A tyrosine on one helix of the target, a flagellar basal body rod protein from a Rhodospirillaceae bacterium, sits at the heart of this binding site, among small nonpolar side chains and a few arginines. The binder is a 64-residue minibinder with two helices.

Target sequence: MSIGNAMATAVSGLNNAALTYRTAAHNVVNVRTEGFKALEVRTETHVAGAATVVRRHVVETERPADYAREAITMIQARISYSANAQVITSLGKLSGALFDIKS

Starting binder: DEEIIETLDEAIKYVLKAFDIADKFLKRLENSKKPPTEEEWQDFSNKIEEPFEKSEKAREKLNQ

Predicted structure:
Amino acid sequence: MSIGNAMATAVSGLNNAALTYRTAAHNVVNVRTEGFKALEVRTETHVAGAATVVRRHVVETERPADYAREAITMIQARISYSANAQVITSLGKLSGALFDIKS
Amino acid sequence: DEEIIETLDEAIKYVLKAFDIADKFLKRLENSKKPPTEEEWQDFSNKIEEPFEKSEKAREKLNQ
Repeated sequence: MSIGNAMATAVSGLNNAALTYRTAAHNVVNVRTEGFKALEVRTETHVAGAATVVRRHVVETERPADYAREAITMIQARISYSANAQVITSLGKLSGALFDIKS
Repeated sequence: DEEIIETLDEAIKYVLKAFDIADKFLKRLENSKKPPTEEEWQDFSNKIEEPFEKSEKAREKLNQ
């Protein structure tokens, strides 16, 4: 896997984790909303010839929002986000970019 | 490319702010004796989307 492919993979994971977290936070906002059905992120993989395209989109489920489920989802997504962010930082250092990036 | 890294760093910074906002609210929810007031729920609802929107806008610079 080249550095460019690793960067693209890490950015994709970063975006997916952020979307998953944002979606779960939205469900928390609506835990008290009558009739609200929890949203979830689904991954769709499409093969076009030799290429694989991964798309993520938000869909409405049949279940109500559940604070405990959403909190667990948020914890897991934050961990995934942080892991991908660390990969991006590391790859930036390897590419010769200035990087003593502190957050 | 330095430009790409700076853009991603900005986007990451905003998402980290969103994490902090959500963590504080989730801790507030754990207090079963004093559930959040309507004002606290509304405050969370109003505050949580902005950092994700700013992060998204920062990332969109990569597509320009």

Nothing here is measured in a lab: the structures are predicted, and each outcome reflects how a model rates the interface.

At the start, the binder's first helix lays nonpolar side chains along that tyrosine, Tyr81, and its neighbours, while the second reaches the target's Arg22, Val29 and Arg32. Every design makes replacements in the template, the best binder so far.

## Design 1

What do Leu16Phe, Leu29Ile and Glu53Asp do to the starting binder?

Result: The design is expected to be a stronger binder and becomes the template. Leu16 had no lasting contact, whereas Phe16 lies against the target's Tyr81 and Ser82. Asp53 turns a faint contact with the target's Arg22 into a salt bridge, and Ile29 keeps leucine's contact with the target's Tyr67. The added ring and charge pair are plausible causes, though neither is tested alone.

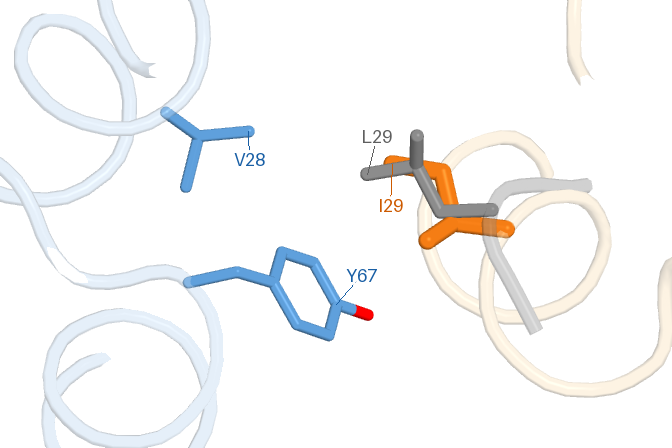
Leu29Ile beside the target's Val28 and Tyr67, with the old side chain gray, the new one orange and target residues blue. These views use one predicted model apiece and draw its polar contacts as dashes; the description keeps to bonds found in a majority of the models.

## Design 2

How does the binder fare with Glu38Asp, Glu49Asn and Arg59Met, all in the second helix?

Result: It scores above the template, so these replacements are carried forward. Asp38 preserves the salt bridge to the target's Arg32, Asn49 trades a salt bridge with the target's Arg22 for a hydrogen bond, and Met59 only grazes the target's Val11 and Asn15. These contacts do not readily explain the gain.

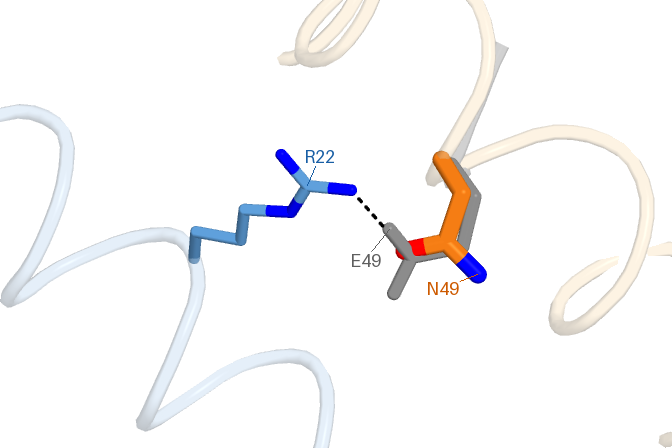
Glu49Asn beside the target's Arg22.

## Design 3

What follows from shortening side chains with Leu8Val, Glu40Asp and Glu56Asp?

Result: A much weaker binder is expected, and the template stays. Leu8 touched the target's Val11 and Ile88, but valine holds only Ile88. Binder position 40 remains off the interface, and Asp56 still pairs with the target's Arg22. Lost nonpolar reach may matter, as may valine's poorer fit in a helix.

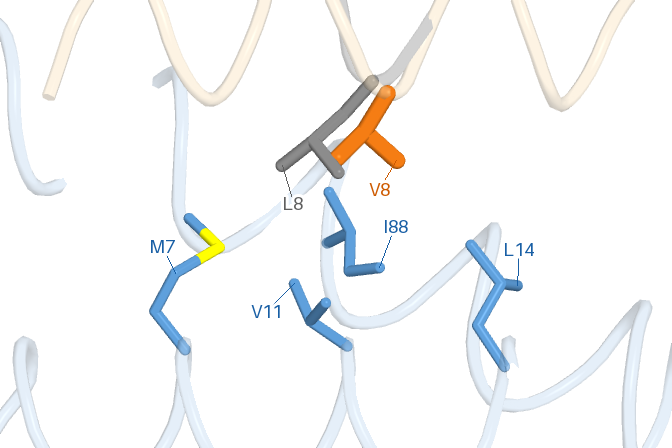
Leu8Val among the target's Met7, Val11, Leu14 and Ile88.

## Design 4

Do Ile5Phe, Asp23Glu and Trp41Tyr change the prediction?

Result: The design scores about level with the template and is not kept. Phe5 adds the target's Met7 and Leu91 to the existing Gly92 contact, and the longer Glu23 forms a salt bridge with the target's Arg78. Tyr41 loses the target's Val28 but retains Val29, Val31 and Arg32. Gains and losses may cancel, or each may be small.

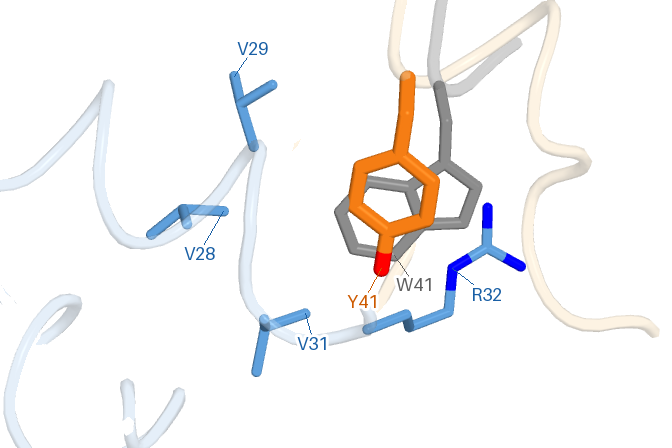
Trp41Tyr with the target's Val28, Val29, Val31 and Arg32.

## Design 5

What happens with Val15Leu, Phe19Ala and Ile29Val in the first helix?

Result: This design falls far below the template, and the model cannot place it reliably. In the template, Phe19 spans the target's Tyr21, Arg78 and Tyr81, with Val15 also against Tyr81 and Ile29 against Tyr67. Alanine cannot fill the ring's space, making it a likely but unproven culprit.

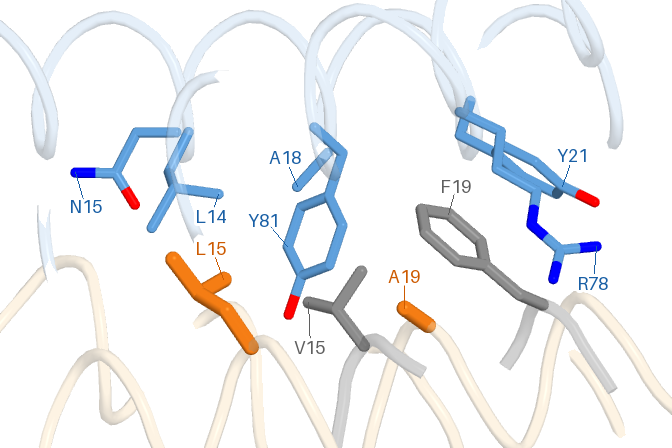
Phe19Ala and Val15Leu near the target's Tyr21, Arg78 and Tyr81.

## Design 6

Where do Ile12Leu, Phe52Val and Asp53Tyr leave the binder?

Result: It is expected to be a much weaker binder, with no trustworthy docked position. Ile12 had nestled among the target's Leu14, Tyr81, Ala85 and Ile88, and Phe52 against its Tyr21 and Arg22. Shrinking that ring while removing the charge of Asp53 could undermine the hold around Arg22.

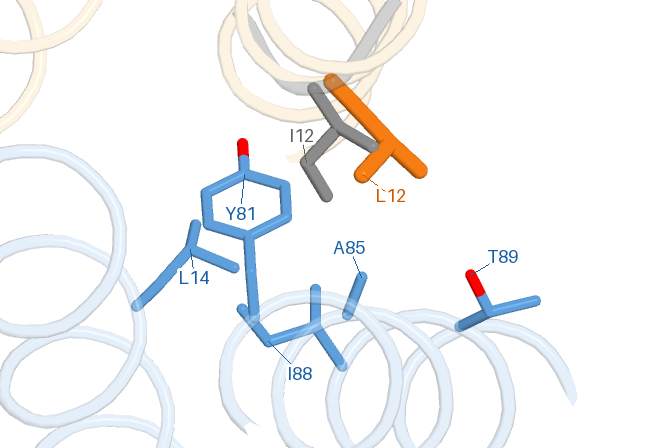
Ile12Leu laid onto the earlier design's pose, near the target's Leu14, Tyr81, Ala85 and Ile88.

## Design 7

What comes of Val15Gln, Ser45Glu and Phe52Trp?

Result: The design scores far below the template. Gln15 still meets the target's Tyr81, but puts a polar amide in a nonpolar spot. Glu45 makes less contact than serine with the target's Val29, while Trp52 keeps the target's Tyr21 and Arg22 and adds Ala25. The binder's Glu30 also loses its hydrogen bond to the target's Tyr67. Poorly matched polarity may outweigh the added contact.

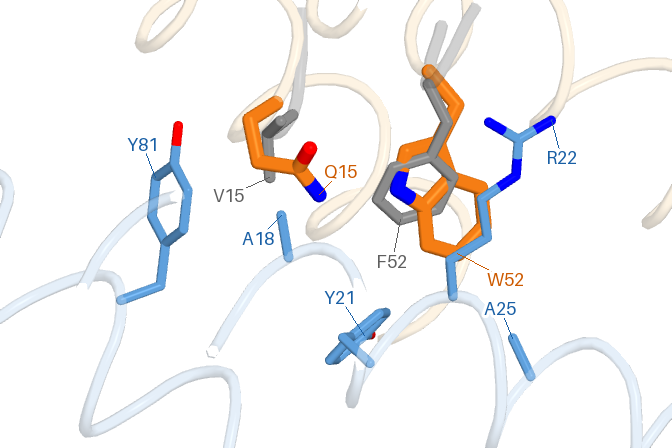
Phe52Trp and Val15Gln near the target's Tyr21, Arg22, Ala25 and Tyr81.

## Design 8

How do Val15Asp, Asn49Trp and Phe52Gln affect the interface?

Result: A far weaker binder is predicted, and its placement is uncertain. Aspartate brings charge where valine met the target's Tyr81, and glutamine removes the ring beside the target's Tyr21. Tryptophan replaces the amide that hydrogen-bonded to the target's Arg22. Any of these could be costly.

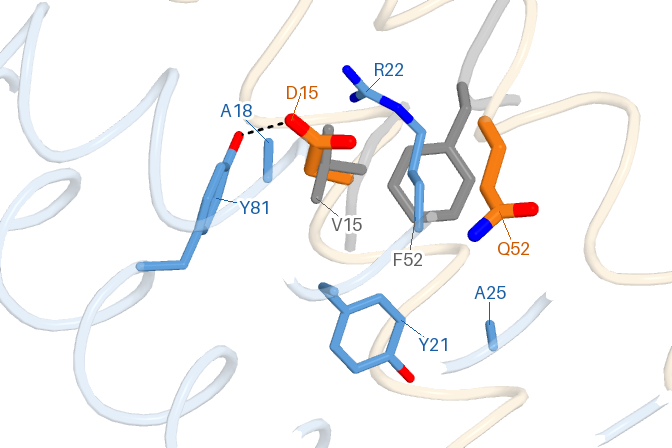
Phe52Gln and Val15Asp near the target's Tyr21, Arg22 and Tyr81.

## Design 9

What is the effect of Ile5Ala, Phe25Leu and Glu30Pro?

Result: The score lands far below the template's. Ala5 no longer reaches the target's Gly92, and Leu25, like phenylalanine, makes only glancing contact. Pro30 touches the target's Tyr67 without glutamate's hydrogen bond. Proline may also distort the helix end, which could explain why the binder's Asp38 loses its salt bridge to the target's Arg32.

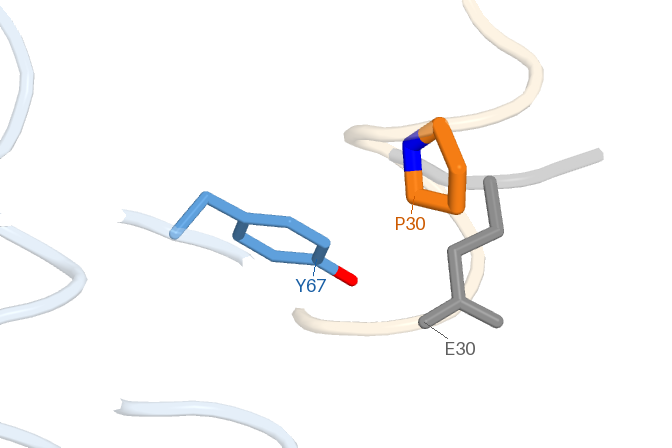
Glu30Pro beside the target's Tyr67.

## Design 10

What if the binder takes Phe16His, Phe19Met and Asp53Glu?

Result: It is expected to be a much weaker binder, and no dependable complex emerges. Both phenylalanines lay against the target's Tyr81; histidine is more polar and methionine has no flat ring, so that packing probably suffers. Glu53 restores the starting residue, which only brushed the target's Arg22.

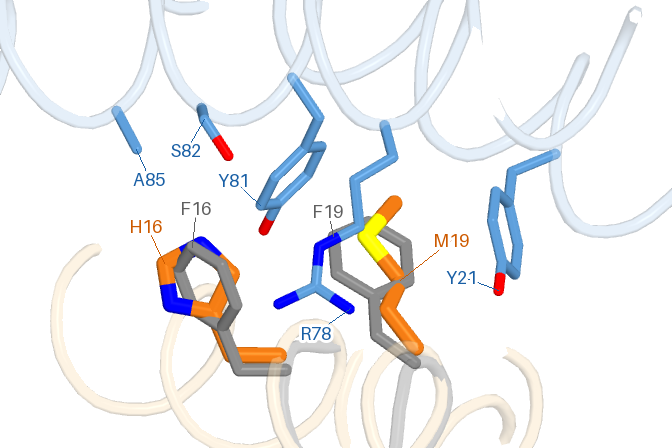
Phe19Met and Phe16His near the target's Tyr21, Arg78, Tyr81 and Ser82.

## Design 11

How does the score respond to Ala22Gly, Asp23Glu and Ser45Gly?

Result: It stays about even, and the template is retained. The glycines loosen contact with the target's Tyr21 and Val29, and Glu23 forms no salt bridge here. The binder's Phe25 and Phe44 regain the target's Val28, perhaps compensating, although its Phe16 slips off the target's Tyr81.

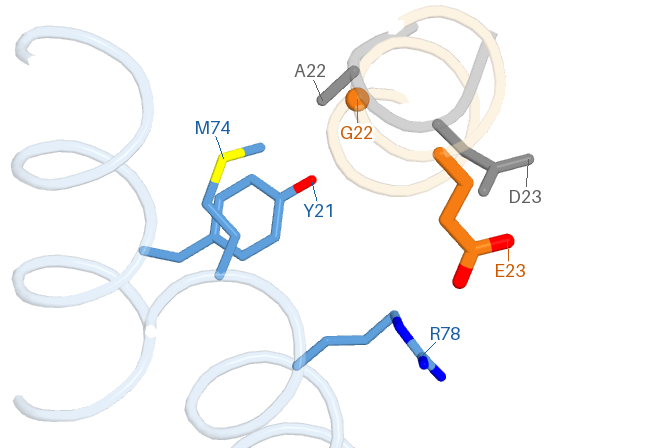
Ala22Gly and Asp23Glu near the target's Tyr21, Met74 and Arg78.

## Design 12

What do the more polar side chains of Phe19Tyr, Leu26Gln and Phe52Tyr bring?

Result: The design scores far below the template and has no convincing placement. Leu26 had covered the target's Tyr67 and Met74, a greasy patch probably ill suited to glutamine. Each tyrosine adds a hydroxyl to a ring that lay against the target's Tyr21, possibly without room or a hydrogen-bond partner.

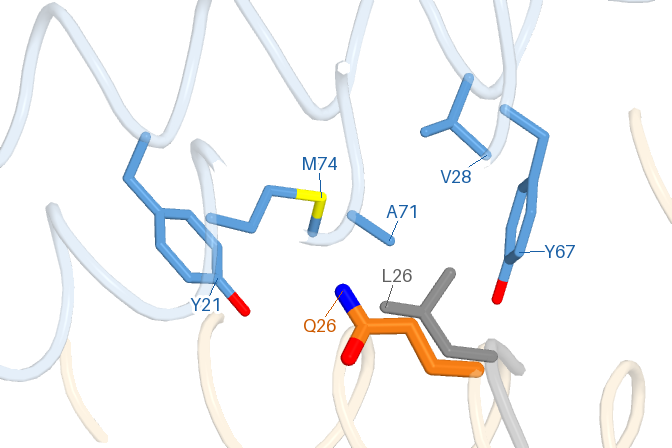
Leu26Gln laid onto the earlier design's pose, near the target's Tyr67, Ala71 and Met74.

## Design 13

And what if Phe19Tyr and Phe52Tyr come with Ser45Val?

Result: Again a far weaker binder is expected. The binder shifts: Tyr19 keeps the target's Tyr81 but loses Tyr21 and Arg78, while Tyr52 leaves Tyr21 for Asn15, Ala18 and Leu19, still touching Arg22. Val45 meets the target's Ala25 instead of Val29. With Leu26 intact this time, suspicion falls on the tyrosines.

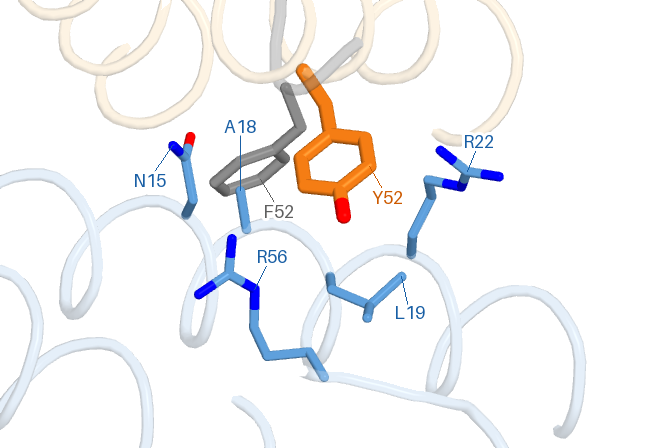
Phe52Tyr with the old binder laid onto the new pose, near the target's Asn15, Ala18, Leu19 and Arg22.

## Design 14

What results from adding aromatic rings through Ile12Phe, Ser45Phe and Asp53Tyr?

Result: The score drops far below the template's, leaving the binding position unresolved. Rings may crowd the places where Ile12 met the target's Leu14 and Ala85 and where Ser45 met its Val29. Tyrosine also cannot reproduce aspartate's salt bridge to the target's Arg22.

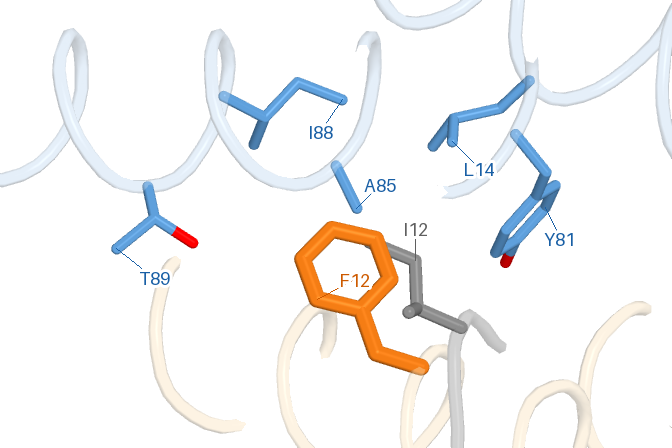
Ile12Phe among the target's Leu14, Tyr81, Ala85 and Ile88.

## Design 15

Do Glu2Lys, Asp23Glu and Ala58Val make a difference?

Result: The design is expected to bind about as well as the template, which stays. Binder positions 2 and 58 remain clear of the target. Glu23 bridges to the target's Arg78, yet every design carrying it scores level, suggesting that this charge pair adds little.

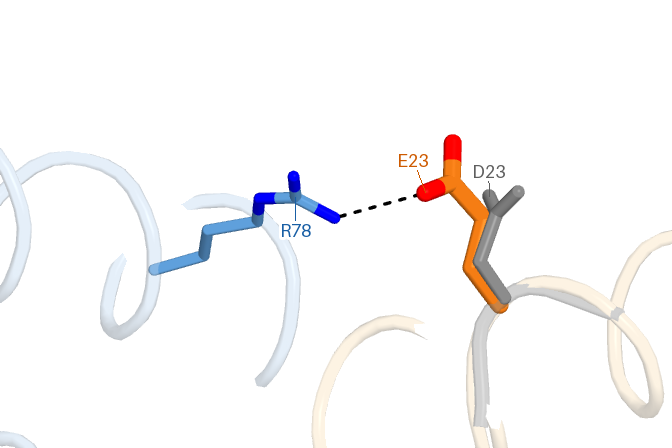
Asp23Glu beside the target's Arg78.

## Design 16

How does a design with Phe16Val, Ala18Leu and Asn49Asp compare?

Result: It scores far below the template. Val16 gives up the ring's contacts with the target's Tyr81 and Ser82, while Leu18 presses more fully against the target's Tyr21 and Asp49 forms a salt bridge with its Arg22. Losing Phe16 is a plausible cause that would fit design 1, though the other replacements may contribute.

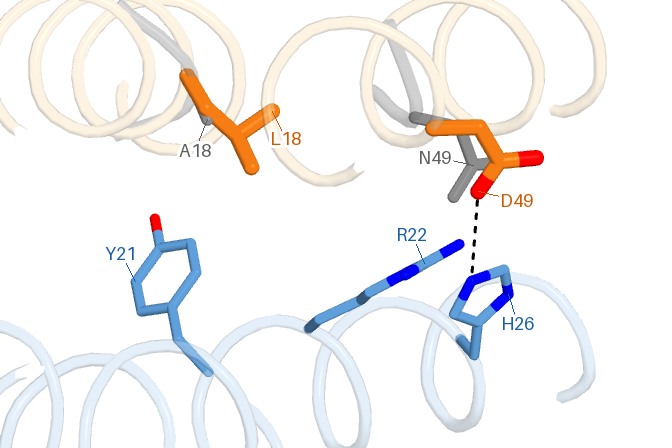
Asn49Asp and Ala18Leu near the target's Tyr21, Arg22 and His26.

## Design 17

What do Leu8Ile, Phe19Tyr and Phe52Trp yield?

Result: A much weaker binder is expected, with no reliable modelled arrangement. Isoleucine changes the branching where Leu8 met the target's Val11 and Ile88, and both rings beside the target's Tyr21 grow. Those spaces may favor phenylalanine's exact shape, though no design changes either ring alone.

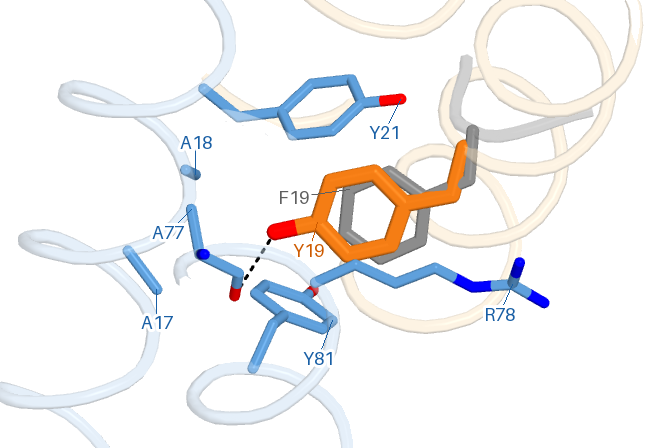
Phe19Tyr near the target's Tyr21, Arg78 and Tyr81.

## What the target wants

The best binder is design 2, which scores far above the start and has a confidently predicted interface. It carries Leu16Phe, Leu29Ile, Glu38Asp, Glu49Asn, Glu53Asp and Arg59Met.

Final binder: DEEIIETLDEAIKYVFKAFDIADKFLKRIENSKKPPTDEEWQDFSNKINEPFDKSEKAMEKLNQ

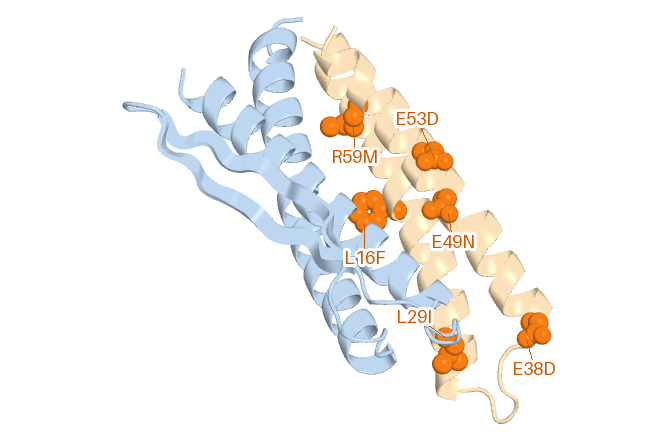
The whole final complex, with the target pale blue, the binder pale orange and side chains that differ from the start as orange spheres.

Because replacements came in groups, advice on single positions is inference. The predictions favor a nonpolar first helix face: Leu8, Ile12, Val15, Phe16 and Phe19 along the target's Val11, Ile88 and Tyr81, then Leu26 and Ile29 at its Tyr67, where the binder's Glu30 adds a hydrogen bond. On the second helix they favor Phe52 against the target's Tyr21 and Arg22, with Asn49, Asp53 and Glu56 as polar partners for that arginine. Near the target's Val29 and Arg32, they favor an aromatic residue at binder position 41, a small one at 45 and an acid at 38.

The predictions argue against replacing the binder's Phe19 or Phe52, even with other rings, shrinking its side chains at 8 or 16, adding polarity at 15 or 26, or putting bulk at 12 or 45 or proline at 30. Extra contacts alone do not bring a better score; close shape matching around the target's Tyr21 and Tyr81 appears to matter more.